Nanobody binders to a YozE SAM-like domain

The target was a YozE SAM-like domain-containing protein from Streptomycetaceae, possibly a single domain of a larger protein. The site lay along its first helix and the loops at either end, with a neighbouring helix and the C-terminal tail at the edges.

Target sequence: MDYQQNRTFRAWLVSYAQLHGPLGDLARSVLDDPEWPQGADDLERCRARLVARGADTGALDTLEEAWERYRRGR

Starting nanobody (VHH): QVQLVETGGGSVQAGDSLTLSCAASERSSNIVLMGWYRQVPGKEREPVAALLVDGDPPNYADSVEGRFTISRDNAKNTMYLRMSSLKPEDTAVYYCAALGQFGGGITLNYWGQGTQVTVSS

Backbone model:
Amino acid sequence: MDYQQNRTFRAWLVSYAQLHGPLGDLARSVLDDPEWPQGADDLERCRARLVARGADTGALDTLEEAWERYRRGR
Amino acid sequence: QVQLVETGGGSVQAGDSLTLSCAASERSSNIVLMGWYRQVPGKEREPVAALLVDGDPPNYADSVEGRFTISRDNAKNTMYLRMSSLKPEDTAVYYCAALGQFGGGITLNYWGQGTQVTVSS
Repeated sequence: MDYQQNRTFRAWLVSYAQLHGPLGDLARSVLDDPEWPQGADDLERCRARLVARGADTGALDTLEEAWERYRRGR
Repeated sequence: QVQLVETGGGSVQAGDSLTLSCAASERSSNIVLMGWYRQVPGKEREPVAALLVDGDPPNYADSVEGRFTISRDNAKNTMYLRMSSLKPEDTAVYYCAALGQFGGGITLNYWGQGTQVTVSS
């Protein structure tokens, strides 16, 4: 299996679902959201999804920080 | 409910391989995510490898990519982490973990007690 094919932002993010803290909270909410953006990595679509769900500023800040971690390497 | 027990840790030299095992006490259809995490004293626990039960390929930390492989044997309720080309930087306590999603928005984390891996240069 080519593990590079599962290197999406969602796959990376949900790996934190078992940890405490804001990143873990975000990861768990993503895992529980069947409408979370799949496929090609697109921060703006992810942000739009959180906004559509009524996310507060804290959750949106966490998304930005998660994206930056993801892009730099995990 | 679900209990996880890690085995296979130990002390090895740089370049060696080890395989960790995580035996679950029972199968649960509510488990949606399984994985391996590691912790160096004084640092936060970090993901190493994670597997969504429903079909995505595993996600690996960049630091272990190409060296570590997660797998499952469903008949034995056991998950594995095959670690090759080990480096001193891989020294840590390794934990297996499982996340269950239950009705009513309830999630439960299951963690093993950890197994030490020490890699000497």

Residues are numbered sequentially along each chain, not by an antibody scheme. All structures, and all judgements of whether binding rose, fell or held, were computed rather than measured.

In the starting model, the nanobody's framework residues Y37, R45, P47 and W111 gathered around the target's S15, Y16, Q18 and L19. CDR2 lay against the target's N6, A11, W12, V14 and S15, while CDR1 and CDR3 met its Q18. The binder's D62 and E65 formed salt bridges with the target's R7. Each step mutated the best design so far, called the template, and was compared with it.

Step 1. Carrying M34R, P58A and N109H, the binder was predicted to attach far less firmly. In the template, N109 in CDR3 had rested against the target's Q18 and hydrogen-bonded to its backbone. M34 in CDR1 had only grazed that glutamine, as P58 in CDR2 had the target's Y3 and N6. The variant could not be placed reliably, so there were no new contacts to explain the loss. The starting design remained the template.

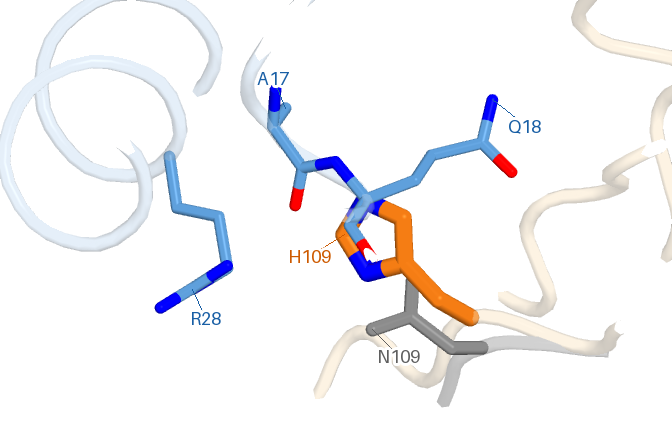
N109H near the target's A17, Q18 and R28, with the variant laid onto the template's pose, the old side chain gray, the new one orange and target residues blue. Dashes in these pictures mark polar contacts in a single prediction; the description keeps to bonds found in a majority of the models.

Step 2. What T107F produced was tighter predicted binding. The threonine in CDR3 had hardly reached the target's R28, whereas phenylalanine lay against R28, L31 and D32. A flat, nonpolar ring plausibly suited this helix face, where it could cover both a leucine and the aliphatic stem of an arginine. Nearby, the binder's L99 and Q101 gained contacts with the target's A17, Q18 and L31, although L33 and Y37 gave up interactions with Q18. T107F was carried forward.

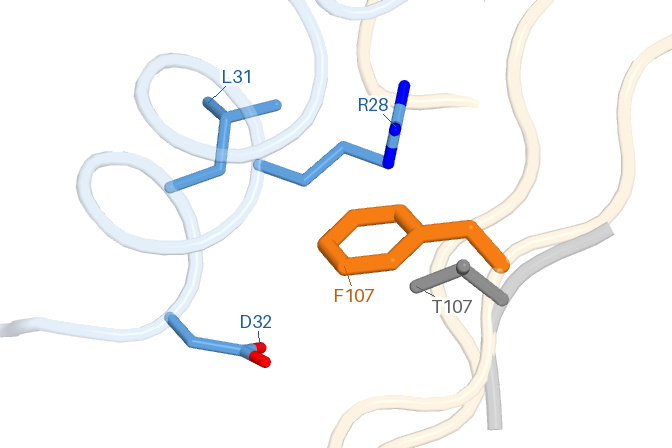
T107F with the target's R28, L31 and D32.

Step 3. Set against the template, L33F, N59I and L99R were computed to make binding far worse. The binder's L33 in CDR1 had skirted the target's V14, S15, A17 and Q18. N59 in CDR2 had sat against the target's A11 and W12, and L99 in CDR3 against A17 and Q18. Arginine at 99 might have been repelled by the target's nearby R28, but no trustworthy pose emerged to check this. The template was unchanged.

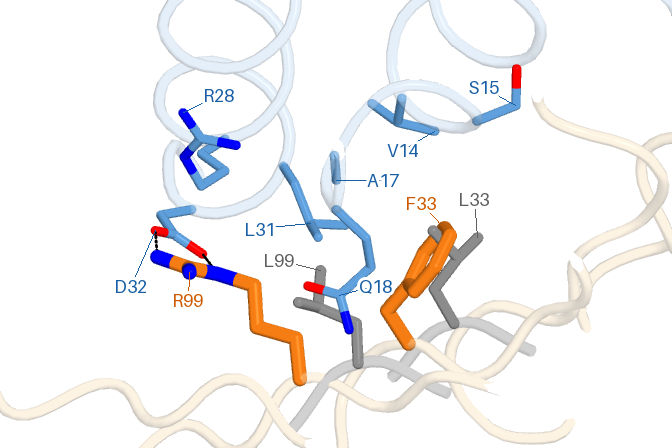
L99R and L33F with the target's V14, S15, A17, Q18, R28, L31 and D32.

Step 4. With L52N, L99I and G105I, the binder's modelled interaction was far weaker than the template's. L52 in CDR2 had made a nonpolar contact with the target's V14, and G105 in CDR3 had brushed its D32. The mutations made the first position polar and put stiff, β-branched residues at two points in CDR3. Either could have mattered, but the variant's placement was too uncertain to tell, and it was dropped.

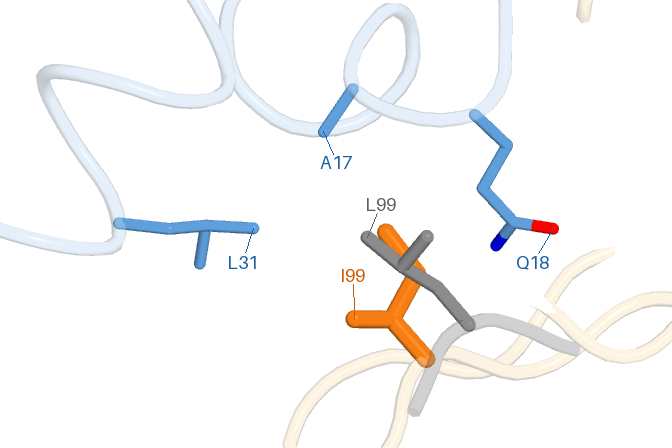
L99I with the target's A17, Q18 and L31.

Step 5. For the V32L, G105L and F107Y variant, predicted binding deteriorated sharply. The binder's Y107 kept contact with the target's R28 and D32 and hydrogen-bonded to the latter, but no longer covered L31. The new L105 also leaned on the target's D32, while L32 in CDR1 lost the valine's faint touch on L31. The binder's Q101 lost its hydrogen bond to the L31 backbone as well. This retreat from the target's leucine may have cost more than the new bond returned, though no single mutation could be blamed. None was kept.

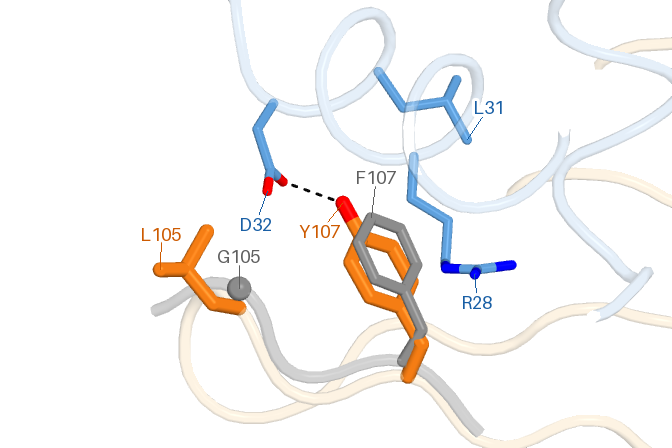
F107Y and G105L with the target's R28, L31 and D32.

Step 6. The binder with L33S, P57M and L99I was expected to bind far less avidly than the template. P57 in CDR2 had rested on the target's N6. Serine at 33 removed nonpolar bulk beside the target's first helix, and isoleucine reshaped the side chain facing its A17 and Q18. The model settled on no dependable arrangement, leaving the cause open and the template in place.

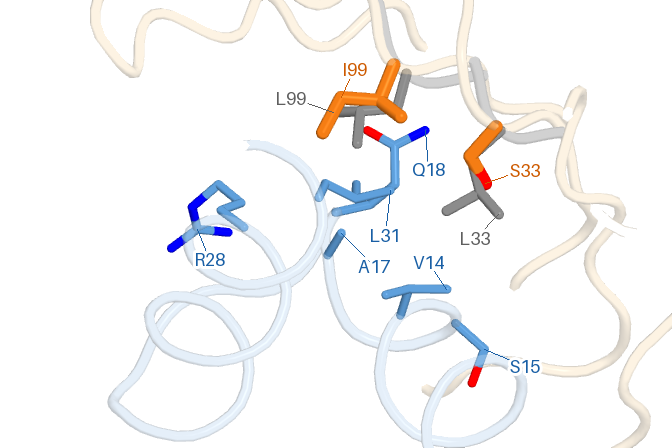
L99I and L33S with the target's V14, S15, A17, Q18, R28 and L31.

Step 7. Carrying G55R, P57T and N109S, the binder was predicted to attach more firmly. G55 in CDR2 had made no lasting contact, but arginine reached the target's Q38 and hydrogen-bonded to it, despite coming close to the like-charged R10. T57 kept the proline's contact with the target's N6, and S109 retained only a light touch on its Q18. The binder's L51 and P58 now met the target's Y3, and L33 returned to Q18. A broader CDR2 footprint was a plausible reason for the gain, but the mutations were not tested apart. All three entered the template.

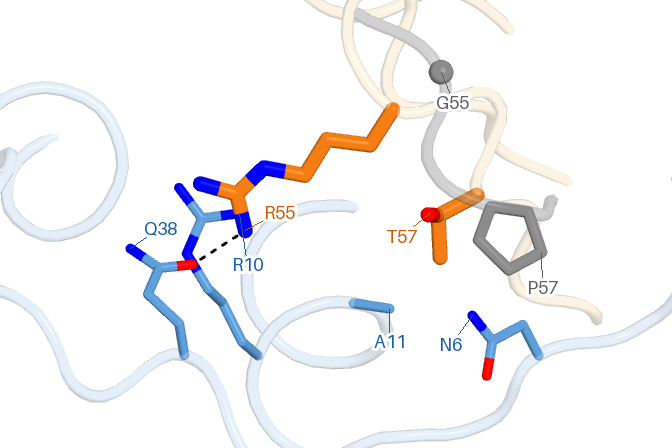
P57T and G55R with the target's N6, R10, A11 and Q38.

Step 8. What L99P produced was much weaker predicted binding. The leucine had lain against the target's A17, and the variant had no reliable pose. Proline shortens the side chain, removes the backbone NH and restricts the backbone, so it may have distorted the base of CDR3 as well as losing that contact. L99 was retained.

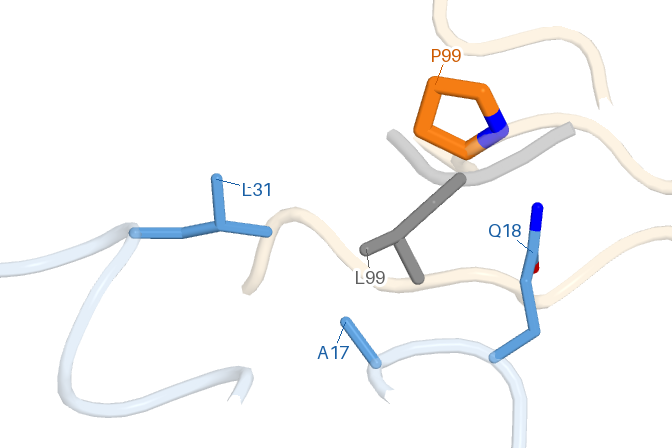
L99P near the target's A17, Q18 and L31, with the variant laid onto the template's pose.

Step 9. Relative to the template, A50H, N59E and F107R were computed to leave binding far worse. The small A50 in CDR2 had fitted against the target's S15, where histidine may have lacked room. Glutamate put a charge at the position facing the target's A11 and W12, and arginine replaced the ring beside its positively charged R28. These remained suspicions, since the complex could not be modelled with confidence. The variant was set aside.

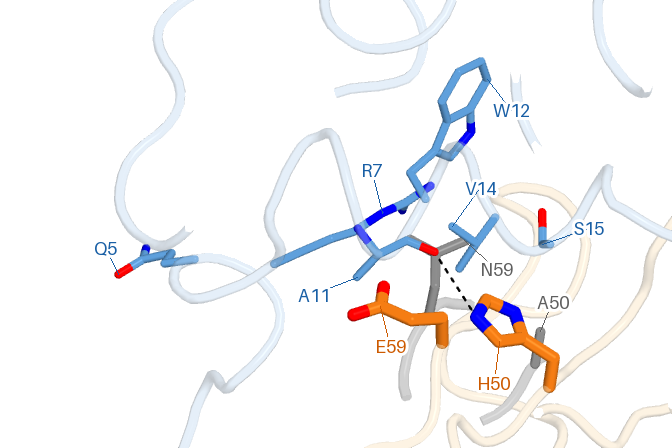
N59E and A50H with the target's Q5, R7, A11, W12, V14 and S15.

Step 10. With L33Q, R55D and A97I, the binder formed a far weaker predicted interaction than the template. L33 and the CDR3 residue A97 had both touched the target's Q18, and R55 had bonded to its Q38. Aspartate at 55 might have complemented the target's R10, but any such benefit was hidden in a variant with no clear binding position. The template stood.

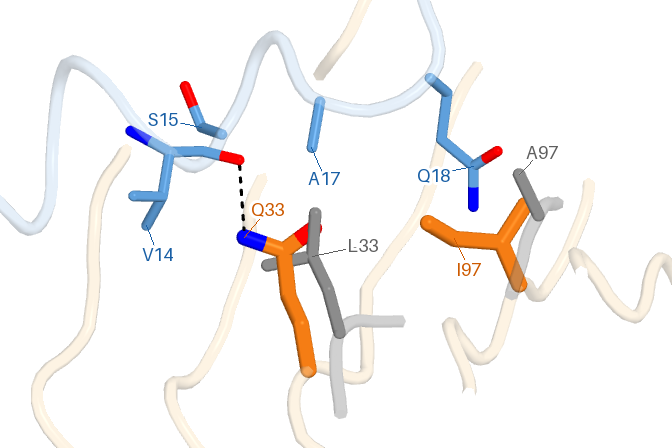
L33Q and A97I with the target's V14, S15, A17 and Q18.

Step 11. For the L52Y variant, modelled binding deteriorated greatly. Tyrosine preserved the contact with the target's V14 and added a hydrogen bond to its R10. However, the binder's L51 and P58 came away from the target's Y3, and P58 from Q4 too. The large ring may have shifted CDR2 off the target's N-terminal segment, at a cost that the added bond did not repay. The mutation was not kept.

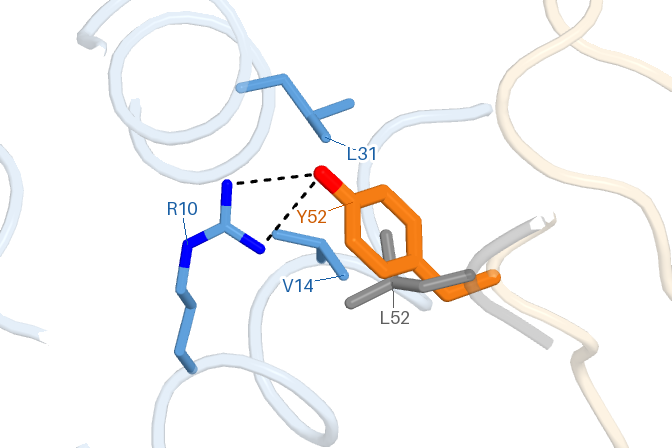
L52Y with the target's R10, V14 and L31.

Step 12. The binder with L51I, N59L and G105Q was expected to bind much less avidly. I51 in CDR2 lost the target's Y3, and L59 touched its A11 but no longer W12. The binder's P58 and Y60 also lost contacts with the target's Y3 to Q5 stretch. Q105 lay against the target's D32 and hydrogen-bonded to it, where glycine had bonded through its backbone. As in step 11, the decline coincided with a looser hold on the target's N-terminus. The template was retained.

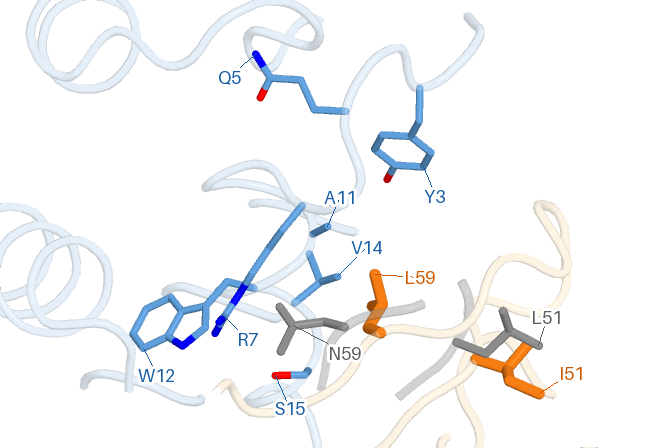
N59L and L51I with the target's Y3, Q5, R7, A11, W12, V14 and S15.

Step 13. Carrying V32F, N59Y and L99V, the binder was predicted to attach far less firmly. Aromatic rings replaced V32, at the fringe of the target's L31, and N59, against its A11 and W12. Valine shortened the side chain facing the target's A17. Crowding at 59 was conceivable, but without a credible pose the contacts offered no explanation. None of these was adopted.

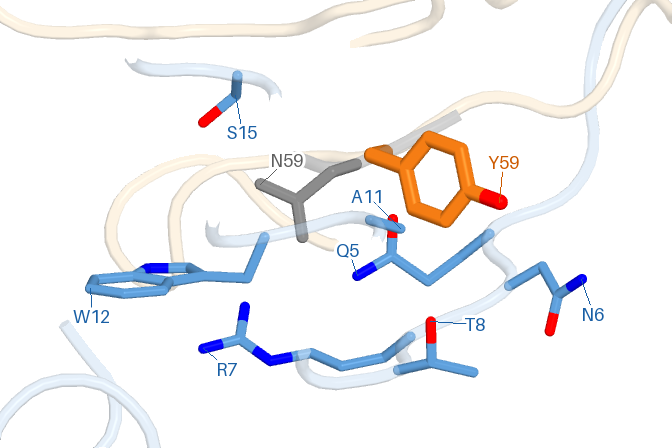
N59Y near the target's Q5, N6, R7, T8, A11, W12 and S15, with the variant laid onto the template's pose.

Step 14. What L52E, P58T and G105S produced was tighter predicted binding. E52 exchanged the leucine's contact with the target's V14 for a salt bridge with R10 and a contact with L31. It may also have eased the repulsion between that arginine and the binder's R55. T58 stayed against the target's Y3 and formed backbone-to-backbone hydrogen bonds with Q4 and N6, plausibly helped by having the backbone NH that proline lacks. S105 gave up the glycine's bond to the target's D32, and the binder's Y60 and T69 lost N-terminal contacts. The gain belonged to the three mutations together, and all were carried forward.

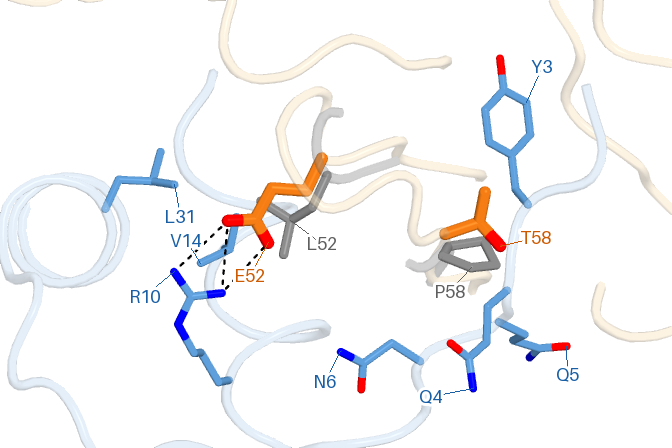
P58T and L52E with the target's Y3, Q4, Q5, N6, R10, V14 and L31.

Step 15. Compared with the template, R55H, A97I and L99M were computed to make binding worse. H55 lost the hydrogen bond to the target's Q38. I97 still touched the target's Q18, and M99 extended from A17 to Q18 and R28. New hydrogen bonds appeared, but the binder's L33 left the target's V14 and Q18, and R45 left L19. The altered CDR3 side chains may have displaced neighbours that already fitted well. The template did not change.

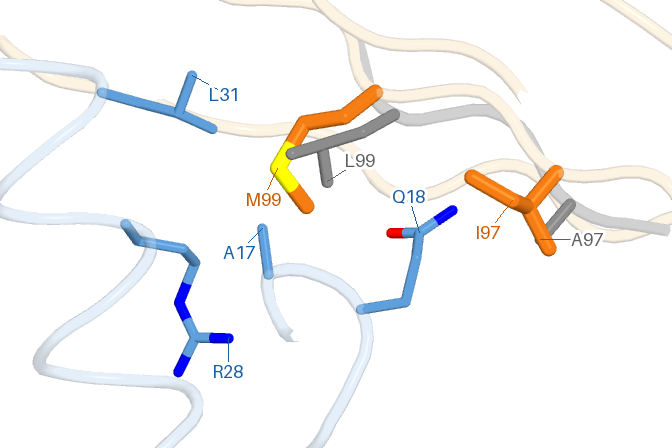
L99M and A97I with the target's A17, Q18, R28 and L31.

Step 16. With A97L, the binder's predicted interaction was weaker than the template's. Leucine touched the target's Q18 just as alanine had, but L33 lost that residue, and the framework's Y37 and R45 lost the target's L19. Gains at the target's Y3 and Q4 apparently did not compensate. The resemblance to step 15 suggested that bulk at 97 pried the binder away from the target's Q18–L19 loop. A97 stayed.

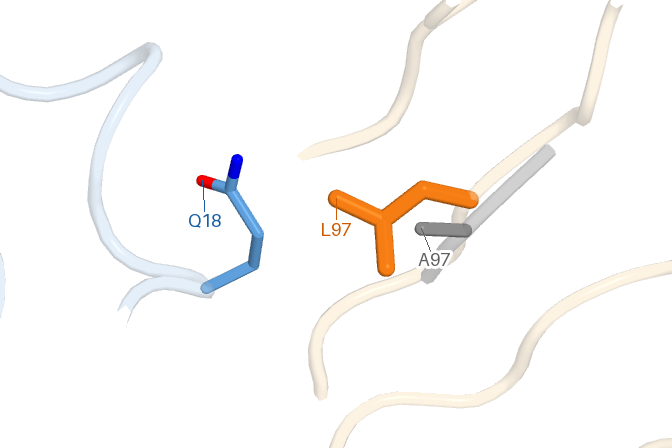
A97L with the target's Q18.

Step 17. For the T57E, N59D and L99Y variant, predicted binding fell steeply. E57 traded contacts with the target's Q4 and N6 for a salt bridge with R10. D59 stayed against the target's A11 and W12 and paired with R7, but lost the asparagine's hydrogen bond to the N6 backbone. Y99 moved from the target's A17 onto Q18, R28 and L31, while the binder's F107 lost R28 and L31. The tyrosine may have usurped the phenylalanine's place, and the added salt bridges did not rescue the design. It was discarded.

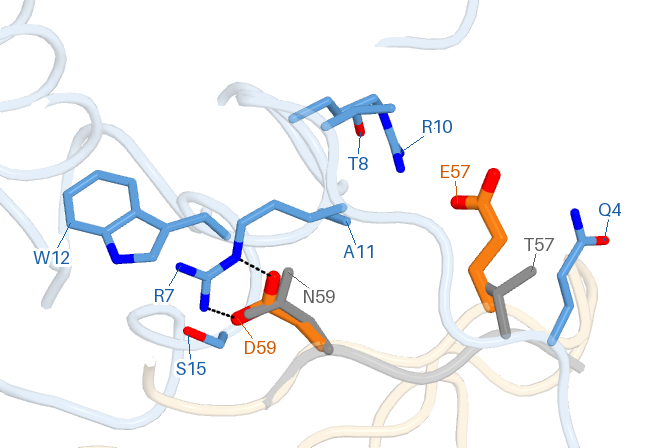
N59D and T57E with the target's Q4, R7, T8, R10, A11, W12 and S15.

Step 18. The binder with T57Y was expected to bind about as avidly as the template. Tyrosine lay against the target's Q4 and N6, as threonine had, and the binder's D56 gained a contact with Y3. The position seemed to have room for a ring without rewarding it. T57 remained.

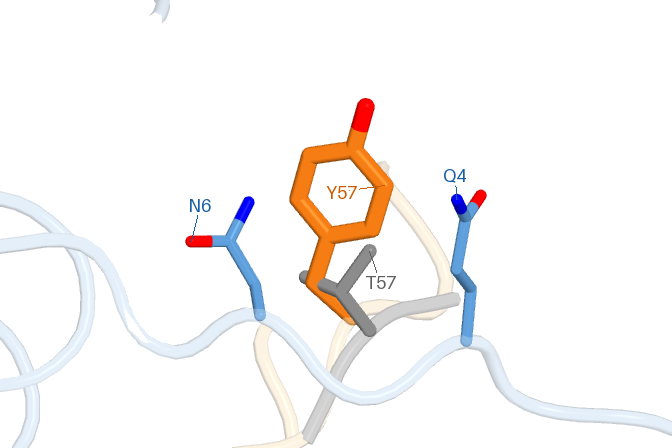
T57Y with the target's Q4 and N6.

The best design was the one from step 14, carrying L52E, G55R, P57T, P58T, G105S, T107F and N109S. It was predicted to bind far better than the start, with a confidently modelled interface.

Final nanobody: QVQLVETGGGSVQAGDSLTLSCAASERSSNIVLMGWYRQVPGKEREPVAALEVDRDTTNYADSVEGRFTISRDNAKNTMYLRMSSLKPEDTAVYYCAALGQFGGSIFLSYWGQGTQVTVSS

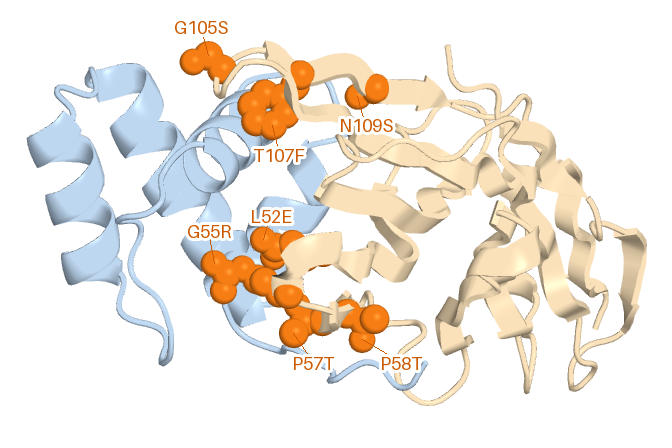
The whole final complex, with the target pale blue, the binder pale orange and side chains that differ from the start as orange spheres.

The predictions favored a binder that enclosed the target's Q18–L19 loop with L33, Y37, R45, A97, S109 and W111, and met its S15 with P47 and a small A50. Position 97 did best as alanine. Leucine was preferred at 99, against the target's A17, although only proline was tested there alone. The clearest single gain came from phenylalanine at 107, covering the target's R28, L31 and D32.

In CDR2, the predictions favored a close hold on the target's Y3 to N6 segment, with L51 against Y3, a backbone at 58 free to hydrogen-bond, and asparagine at 59 beside A11 and W12. Glutamate at 52 facing the target's R10 and arginine at 55 reaching its Q38 belonged to favorable combinations, while 57 accepted threonine or tyrosine. The binder's E65 kept its salt bridge with the target's R7. The predictions argued against tyrosine at 52, extra bulk at 97 and proline at 99, and more generally against new polar contacts that came at the expense of the existing fit.